The target is a restriction endonuclease domain-containing protein from Alphaproteobacteria.

Target sequence: MSDPVLIVEILSPSNAAETWANVWAYTTIPSVREIVVLRTVSIGAELLRRRADGSWPRTPEAIEAGNLVLESIGFQAPLAALYRTTRLAGRSGAAGG

Starting antibody Fv, with VH and VL each numbered sequentially: VH: QVQLVQSGAELKKPGSSVKVSCKASGYTVTHRFMNWVKQAPGQGLEWIGRIYEEYGDIHYNQDFKDKATLTVDKSTNTAYMELSSLRSEDTAVYYCARQPFILLADWGQGTLVTVSS VL: DIQMTQSPSTLSASVGDRVTITCKASENIYNLLSWYQQKPGKAPKLLIYGASSLDTGVPSRFSGSGSGTDFTLTISSLQPDDFATYYCGQGKKTPLTFGQGTKVEVK

Here is the predicted structure of the unmutated complex.
Amino acid sequence: MSDPVLIVEILSPSNAAETWANVWAYTTIPSVREIVVLRTVSIGAELLRRRADGSWPRTPEAIEAGNLVLESIGFQAPLAALYRTTRLAGRSGAAGG
Amino acid sequence: QVQLVQSGAELKKPGSSVKVSCKASGYTVTHRFMNWVKQAPGQGLEWIGRIYEEYGDIHYNQDFKDKATLTVDKSTNTAYMELSSLRSEDTAVYYCARQPFILLADWGQGTLVTVSS
Amino acid sequence: DIQMTQSPSTLSASVGDRVTITCKASENIYNLLSWYQQKPGKAPKLLIYGASSLDTGVPSRFSGSGSGTDFTLTISSLQPDDFATYYCGQGKKTPLTFGQGTKVEVK
Repeated sequence: MSDPVLIVEILSPSNAAETWANVWAYTTIPSVREIVVLRTVSIGAELLRRRADGSWPRTPEAIEAGNLVLESIGFQAPLAALYRTTRLAGRSGAAGG
Repeated sequence: QVQLVQSGAELKKPGSSVKVSCKASGYTVTHRFMNWVKQAPGQGLEWIGRIYEEYGDIHYNQDFKDKATLTVDKSTNTAYMELSSLRSEDTAVYYCARQPFILLADWGQGTLVTVSS
Repeated sequence: DIQMTQSPSTLSASVGDRVTITCKASENIYNLLSWYQQKPGKAPKLLIYGASSLDTGVPSRFSGSGSGTDFTLTISSLQPDDFATYYCGQGKKTPLTFGQGTKVEVK
């Protein structure tokens, strides 16, 4: 993929620090508008959305319930649906923080 | 609004230990790296280590691995750093700093630890 | 370990001056560099992250540039509030490391 608009990463216990360093490197790619990092120890997404002036927030937005909205690709779905086939899927409502 | 409030100044004798607290508000302390930084009088900044409790990721500067112990208490949303076997060269201001991404964005006010005989 | 070397160590300047502080990394750190301001008795305060992004509330007279190994913090027109010590810090790998600091003082 030569010009991604969205990058998805998976955050796991074995690679947490490396994942965040890689995410920052992705902010240097001119085509990228959104980066989402999916948690594995709990239901949750960390979302970085590029600002209109081209800059990036210093802190990801934590999405722990409700819908995940990825504006760059017109995607919207309940966050819990992304975890349907995982060991977390049986947790009614909310993952702990 | 993220805030980090550290425990008060400590005056300690050589050979004792001290446990510095860093109470977080505005976020869940286990969800981000919490870093600790030493600043000796008149000196620059020296990284001690960090803890990402939810992922079991604890990393120490080699210079501090036998000196510092980092923990988190989720129930009080508080990070701790314990310094053991205190010596005069451990006299410094110690900061906690939240690392939400790749940088030290939010800093506590600092805790002065003075070690004197 | 990644060594961070700042220059100058001390800089005397007057209000209105253009101030430039440099930071050199011992290996490629991409843009994983932050600048911090510290006043006596206070915690460091983040000014710039990702080499060039201003933190919220930081005056526009501050700017950062560079990538790879060579980075620069610039204050376009020094103000009285800007007399402080400045540190760069790298976020690429542990141990996280800082430059030795640059004290900007009244001329």

All structures here are modelled, so every effect on binding is a prediction, not a measurement.

With VH Y52V and VH A105W, the binder is predicted to hold the target less firmly than the starting baseline. Originally, VH Y52 rests on target L11 and A16, while VH A105 lies against target R58 and hydrogen-bonds to it through its backbone. The mutant cannot be placed reliably, so neither the lost ring nor the added bulk can be singled out.

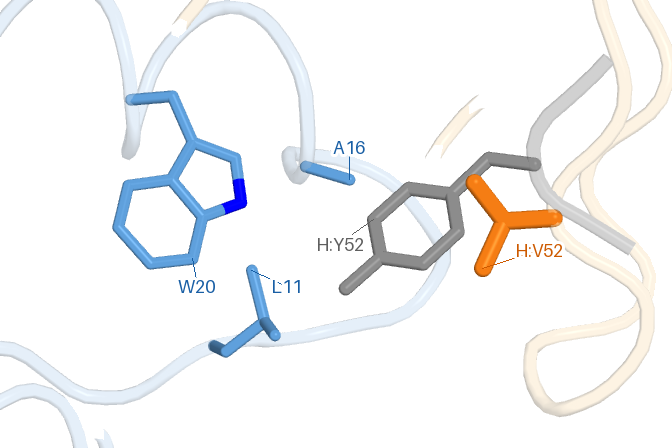
VH Y52V near target L11, A16 and W20, with the old side chain gray, the new one orange and target residues blue. Throughout, dashed lines are the polar contacts of just the one model drawn; the text counts only contacts that most of the models share.

The mutant with VH E54D and VL D55G binds less strongly than the baseline in the model. In the baseline, VH E54 touches target V41 and hydrogen-bonds to target S42, and VL D55 forms a salt bridge with target R58. Shortening one acid and removing the other could weaken both sites, but the new pose is too uncertain to tell.

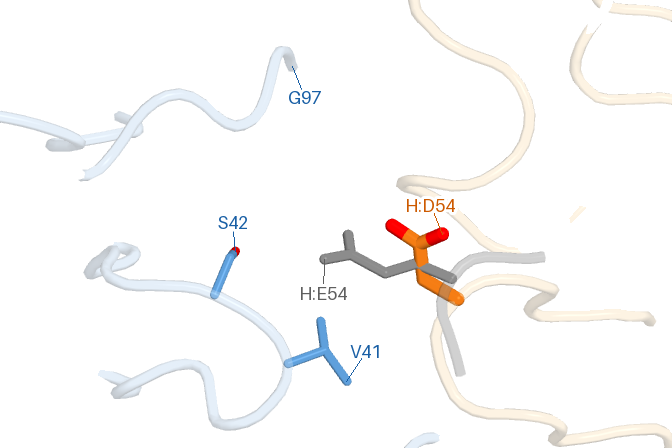
VH E54D with target V41, S42 and G97.

For VL Y30N with VL L32I, the computed effect on binding is favorable. VL position 30 has no stable target contact before or after, and VL I32 meets target W24 as the leucine does. Isoleucine's branching may fit the indole better, though the contacts do not explain the gain. Both edits enter the baseline.

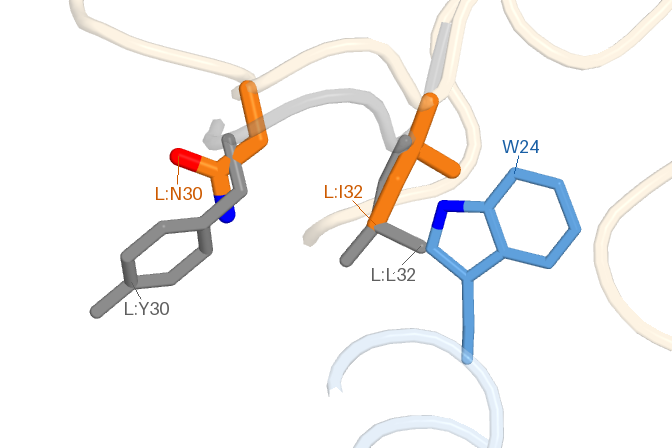
VL L32I and VL Y30N with target W24.

The mutant with VH R32H, VH F101E and VL I32V should bind less tightly than the baseline. VH H32 loses the arginine's salt bridge to target E46, and VL V32 only grazes target W24. VH E101 keeps target W20 and W24 and reaches P60, but gives up V23, L48 and R58. A charge in this hydrophobic patch is probably costly, although any of the edits may contribute. New contacts elsewhere, including a salt bridge from VH E54 to target R39, do not compensate.

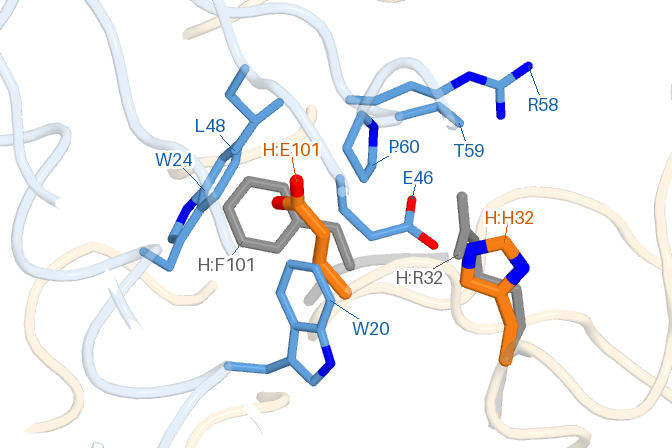
VH F101E and VH R32H with target W20, W24, E46, L48 and R58.

With VH R50P and VH Y55R, predicted affinity decreases relative to the baseline. VH Y55 covers target L11, S12, P13, A16 and V41 and hydrogen-bonds to the T40 backbone, whereas arginine finds no lasting partner. VH P50 loses a faint contact with target A17, and VH E54 lets go of target V41 and S42. The loop appears to disengage, through either edit or both.

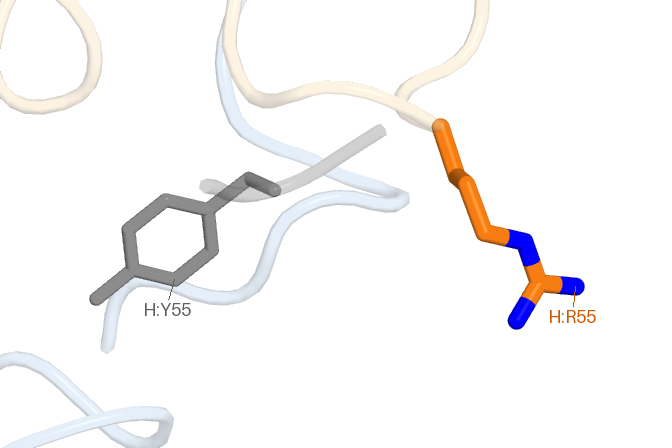
VH Y55R, with the old binder overlaid on the new pose and no target residue close enough to draw.

The binder is changed by VH Y52T and VH I102Y, and modelled binding is impaired. VH T52 no longer reaches target A16. VH Y102 stays against target W24 and adds a hydrogen bond to it, but VL N31 loses its own bond and packing there. The new bond thus looks like a trade, and the baseline stands.

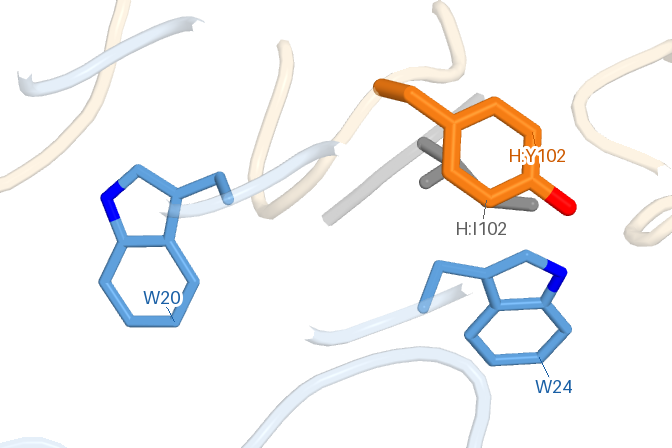
VH I102Y with target W20 and W24.

With VH D106E alone, the binder is expected to hold the target about as firmly. The aspartate only brushes target R58, while the longer glutamate forms a salt bridge. That arginine already pairs with VL D55, which may limit the value of another acid. The edit is not kept here.

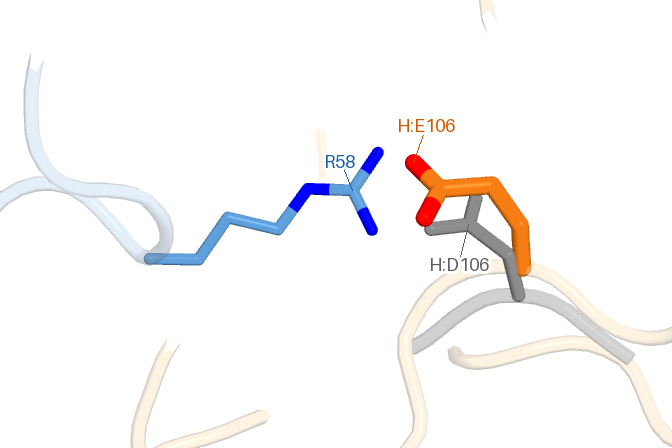
VH D106E with target R58.

Assessed together, VH Y55Q, VH D106E and VL S53T give stronger predicted binding than the baseline. VH Q55 keeps target L11, P13 and A16, drops S12, T40 and V41, and gains a backbone-to-backbone hydrogen bond with S14. VH E106 again bridges to target R58, VL T53 comes into light contact with target R51, S55 and W56, and VH F33 picks up target A16. Since VH D106E is neutral alone, the gain likely needs at least one of its companions. All three join the baseline.

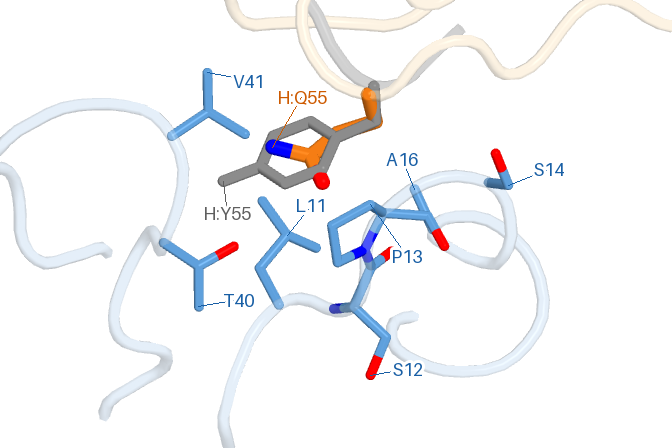
VH Y55Q with target L11, P13, S14, A16 and V41.

For VH D57T with VL N31L and VL T53V, the computed effect on binding is strongly unfavorable. In the baseline, VH D57 touches target S14 and hydrogen-bonds to the backbone of A16 and A17, at the start of a helix, where a carboxylate is often well suited. VL N31 hydrogen-bonds to target W24, and VL T53 makes only glancing contacts. Lost polar interactions may be responsible, but no dependable pose emerges to show it.

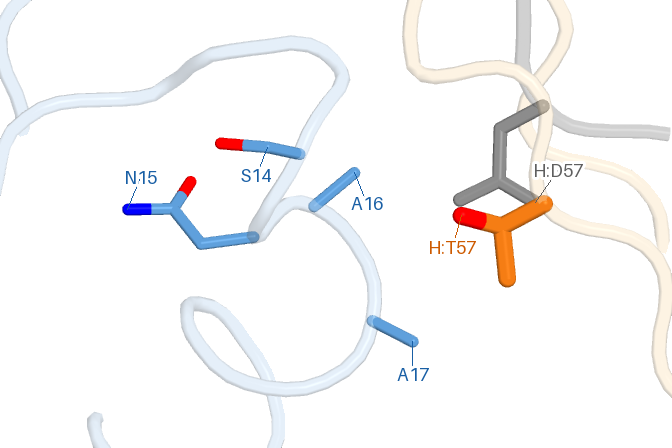
VH D57T with target S14, N15, A16 and A17.

The mutant with VH F101M and VL N31V should bind about as well as the baseline. Methionine retains target W20, W24, L48 and R58 and exchanges V23 for P60, suggesting that a flexible hydrophobic chain can stand in for the ring. VL V31 gives up the hydrogen bond to target W24, while VL Y49 gains contact with that residue. Neither edit is kept.

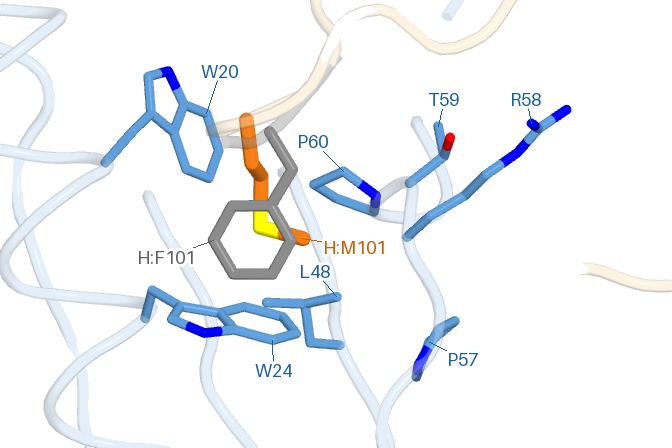
VH F101M with target W20, W24, L48, R58 and P60.

With VH R32K and VL Y49F, predicted affinity roughly matches the baseline. Lysine preserves the salt bridge to target E46, shedding both the close approach to target R39 and a bond to the target P60 backbone. VL F49 loses the tyrosine's hydrogen bonds to target R51, W56 and R58, but still lies against P57 and R58 and adds W24. Losses and gains may cancel, and the baseline is unchanged.

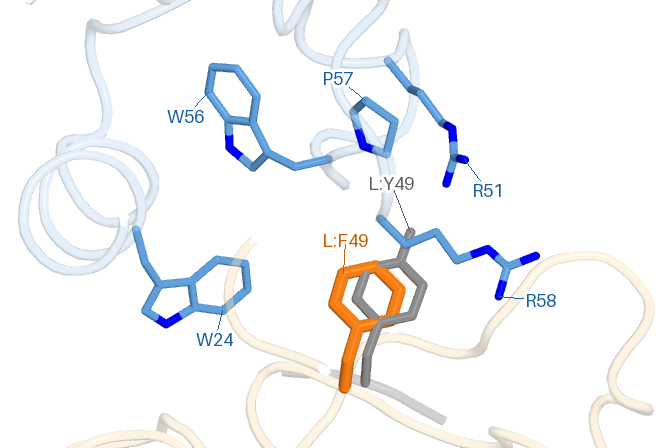
VL Y49F with target W24, R51, W56, P57 and R58.

The binder is changed by VH R50D, with no net effect on modelled binding. The arginine only skims target A17, and the aspartate has no persistent contact, although VH D57 gains a bond to the target S14 backbone. Charge seems to matter little at this peripheral position. The edit is set aside.

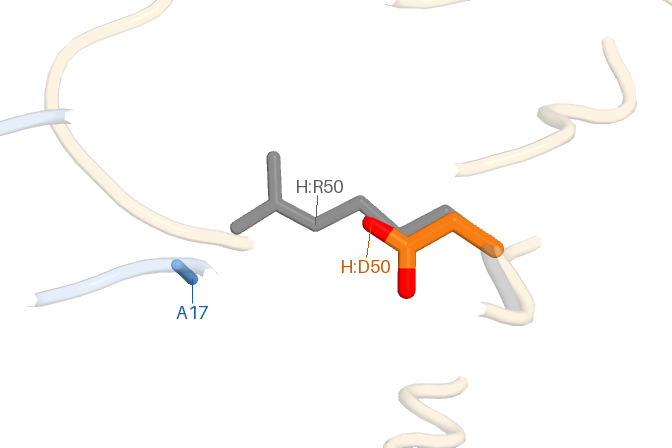
VH R50D with target A17.

With VL Y49F, VL D55N and VL T56I, the binder is predicted to hold the target far less firmly. VL F49 again lacks the hydroxyl's bonds and now also leaves target P57. VL N55 reduces the salt bridge with target R58 to a hydrogen bond, and VL I56 loses a slight contact with target R51. Because VL Y49F is tolerated alongside VH R32K, suspicion falls on the missing charge or on the combined losses around target R58.

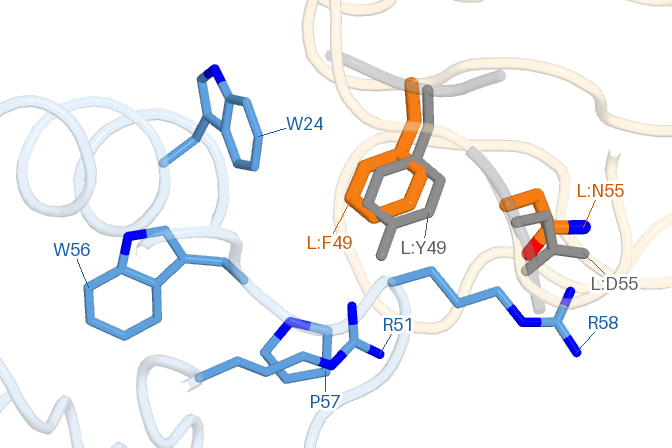
VL Y49F and VL D55N with target W24, R51, W56, P57 and R58.

The mutant with VH R32Y and VL K92N binds far more strongly than the baseline in the model. VH R32 pairs with target E46 but also sits near the like-charged target R39. Tyrosine lies against E46 and hydrogen-bonds to it without that repulsion. VL position 92 has no stable contact in either form, so the tyrosine is the likelier cause, though it is not tested alone. A hydrogen bond to target W24 shifts from VL N31 to the VL N30 backbone, and VH Q55 and VH D57 lose contacts with target A16. Both edits enter the baseline.

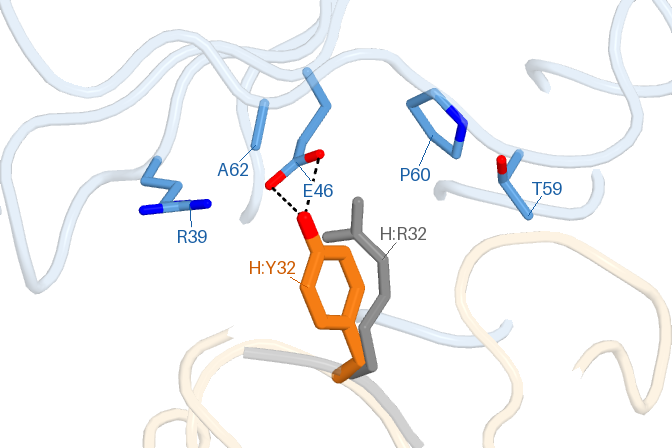
VH R32Y with target R39, E46, T59, P60 and A62.

For VH L103W, the computed effect on binding is favorable. Leucine touches only target R58, whereas the larger indole spans R58 and W24, plausibly filling space between them with a surface suited to both cationic and aromatic neighbors. Elsewhere, VH Y32 gains a hydrogen bond to target R39, VH D57 regains the target A16 backbone, and VH F101 reaches target P60. The edit joins the baseline.

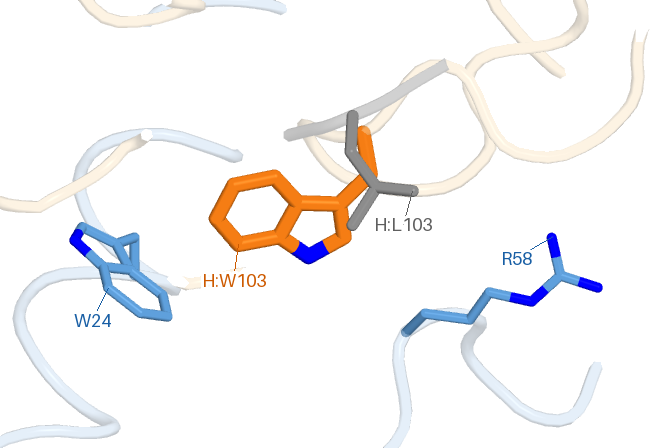
VH L103W with target W24 and R58.

The mutant with VH H31E, VH R98Q and VH F101Y should bind much less tightly than the baseline. VH H31 hydrogen-bonds to both target R39 and E64; glutamate makes a salt bridge with the first but brings like charge near the second. VH Y101 adds a hydroxyl to the hydrophobic patch and loses target W24. VH Q98 drops a marginal contact with target T59, and VH Y32 loses its bond to target R39. Repulsion and poorer packing are both plausible causes and cannot be separated.

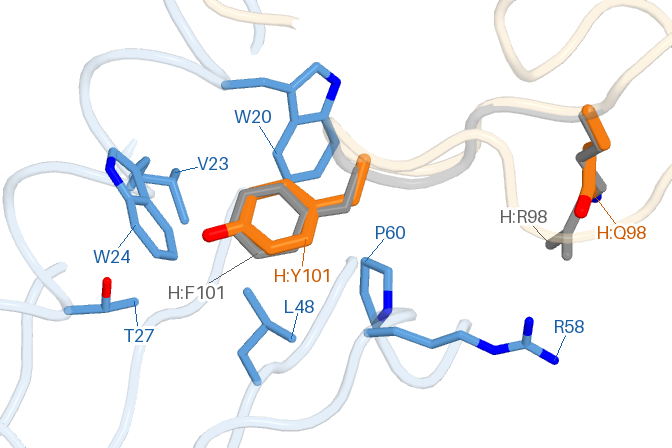
VH F101Y and VH R98Q with target W20, V23, W24, L48 and P60.

The best design overall carries VH R32Y, Y55Q, L103W and D106E, together with VL Y30N, L32I, S53T and K92N. It is predicted to bind far better than the start, and its interface is modelled with confidence.

Final sequence: VH: QVQLVQSGAELKKPGSSVKVSCKASGYTVTHYFMNWVKQAPGQGLEWIGRIYEEQGDIHYNQDFKDKATLTVDKSTNTAYMELSSLRSEDTAVYYCARQPFIWLAEWGQGTLVTVSS VL: DIQMTQSPSTLSASVGDRVTITCKASENINNILSWYQQKPGKAPKLLIYGASTLDTGVPSRFSGSGSGTDFTLTISSLQPDDFATYYCGQGNKTPLTFGQGTKVEVK

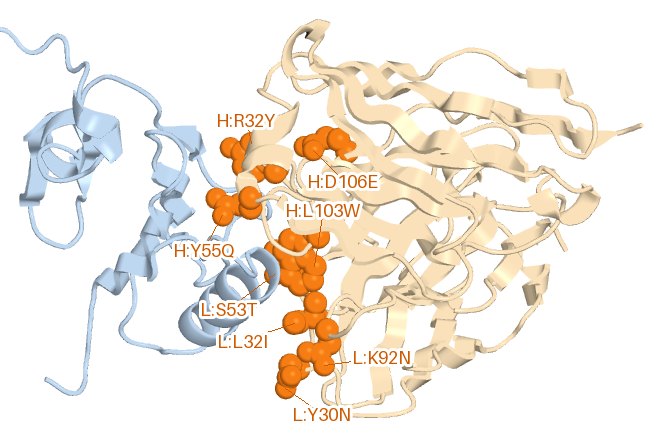
The whole final complex, with the target pale blue, the binder pale orange and side chains that differ from the start as orange spheres.

The predictions favor hydrophobic cover over target W20, V23, W24 and L48. That means phenylalanine at VH 101, with methionine apparently tolerated, isoleucine at VH 102 and VL 32, and tryptophan at VH 103, the only gain isolated to a single edit. Around target R58, they favor an acid at VL 55 and an aromatic ring at VL 49, supported by the VH A105 backbone; either acid serves at VH 106.

At the mixed charges of target R39, E46 and E64, the models prefer uncharged hydrogen-bonding rings, VH H31 and VH Y32. Along target L11 to A17, they favor VH Y52, Q55 and D57, with VH F33 adding packing and VH E54 reaching target V41 and S42.

The changes to avoid are less certain, since each appears only in combination with others. Weaker predicted binding accompanies a charge or hydroxyl at VH 101, an acid at VH 31, a small residue at VH 52, arginine at VH 55, and removal of the carboxylate from VL 55 or VH 57.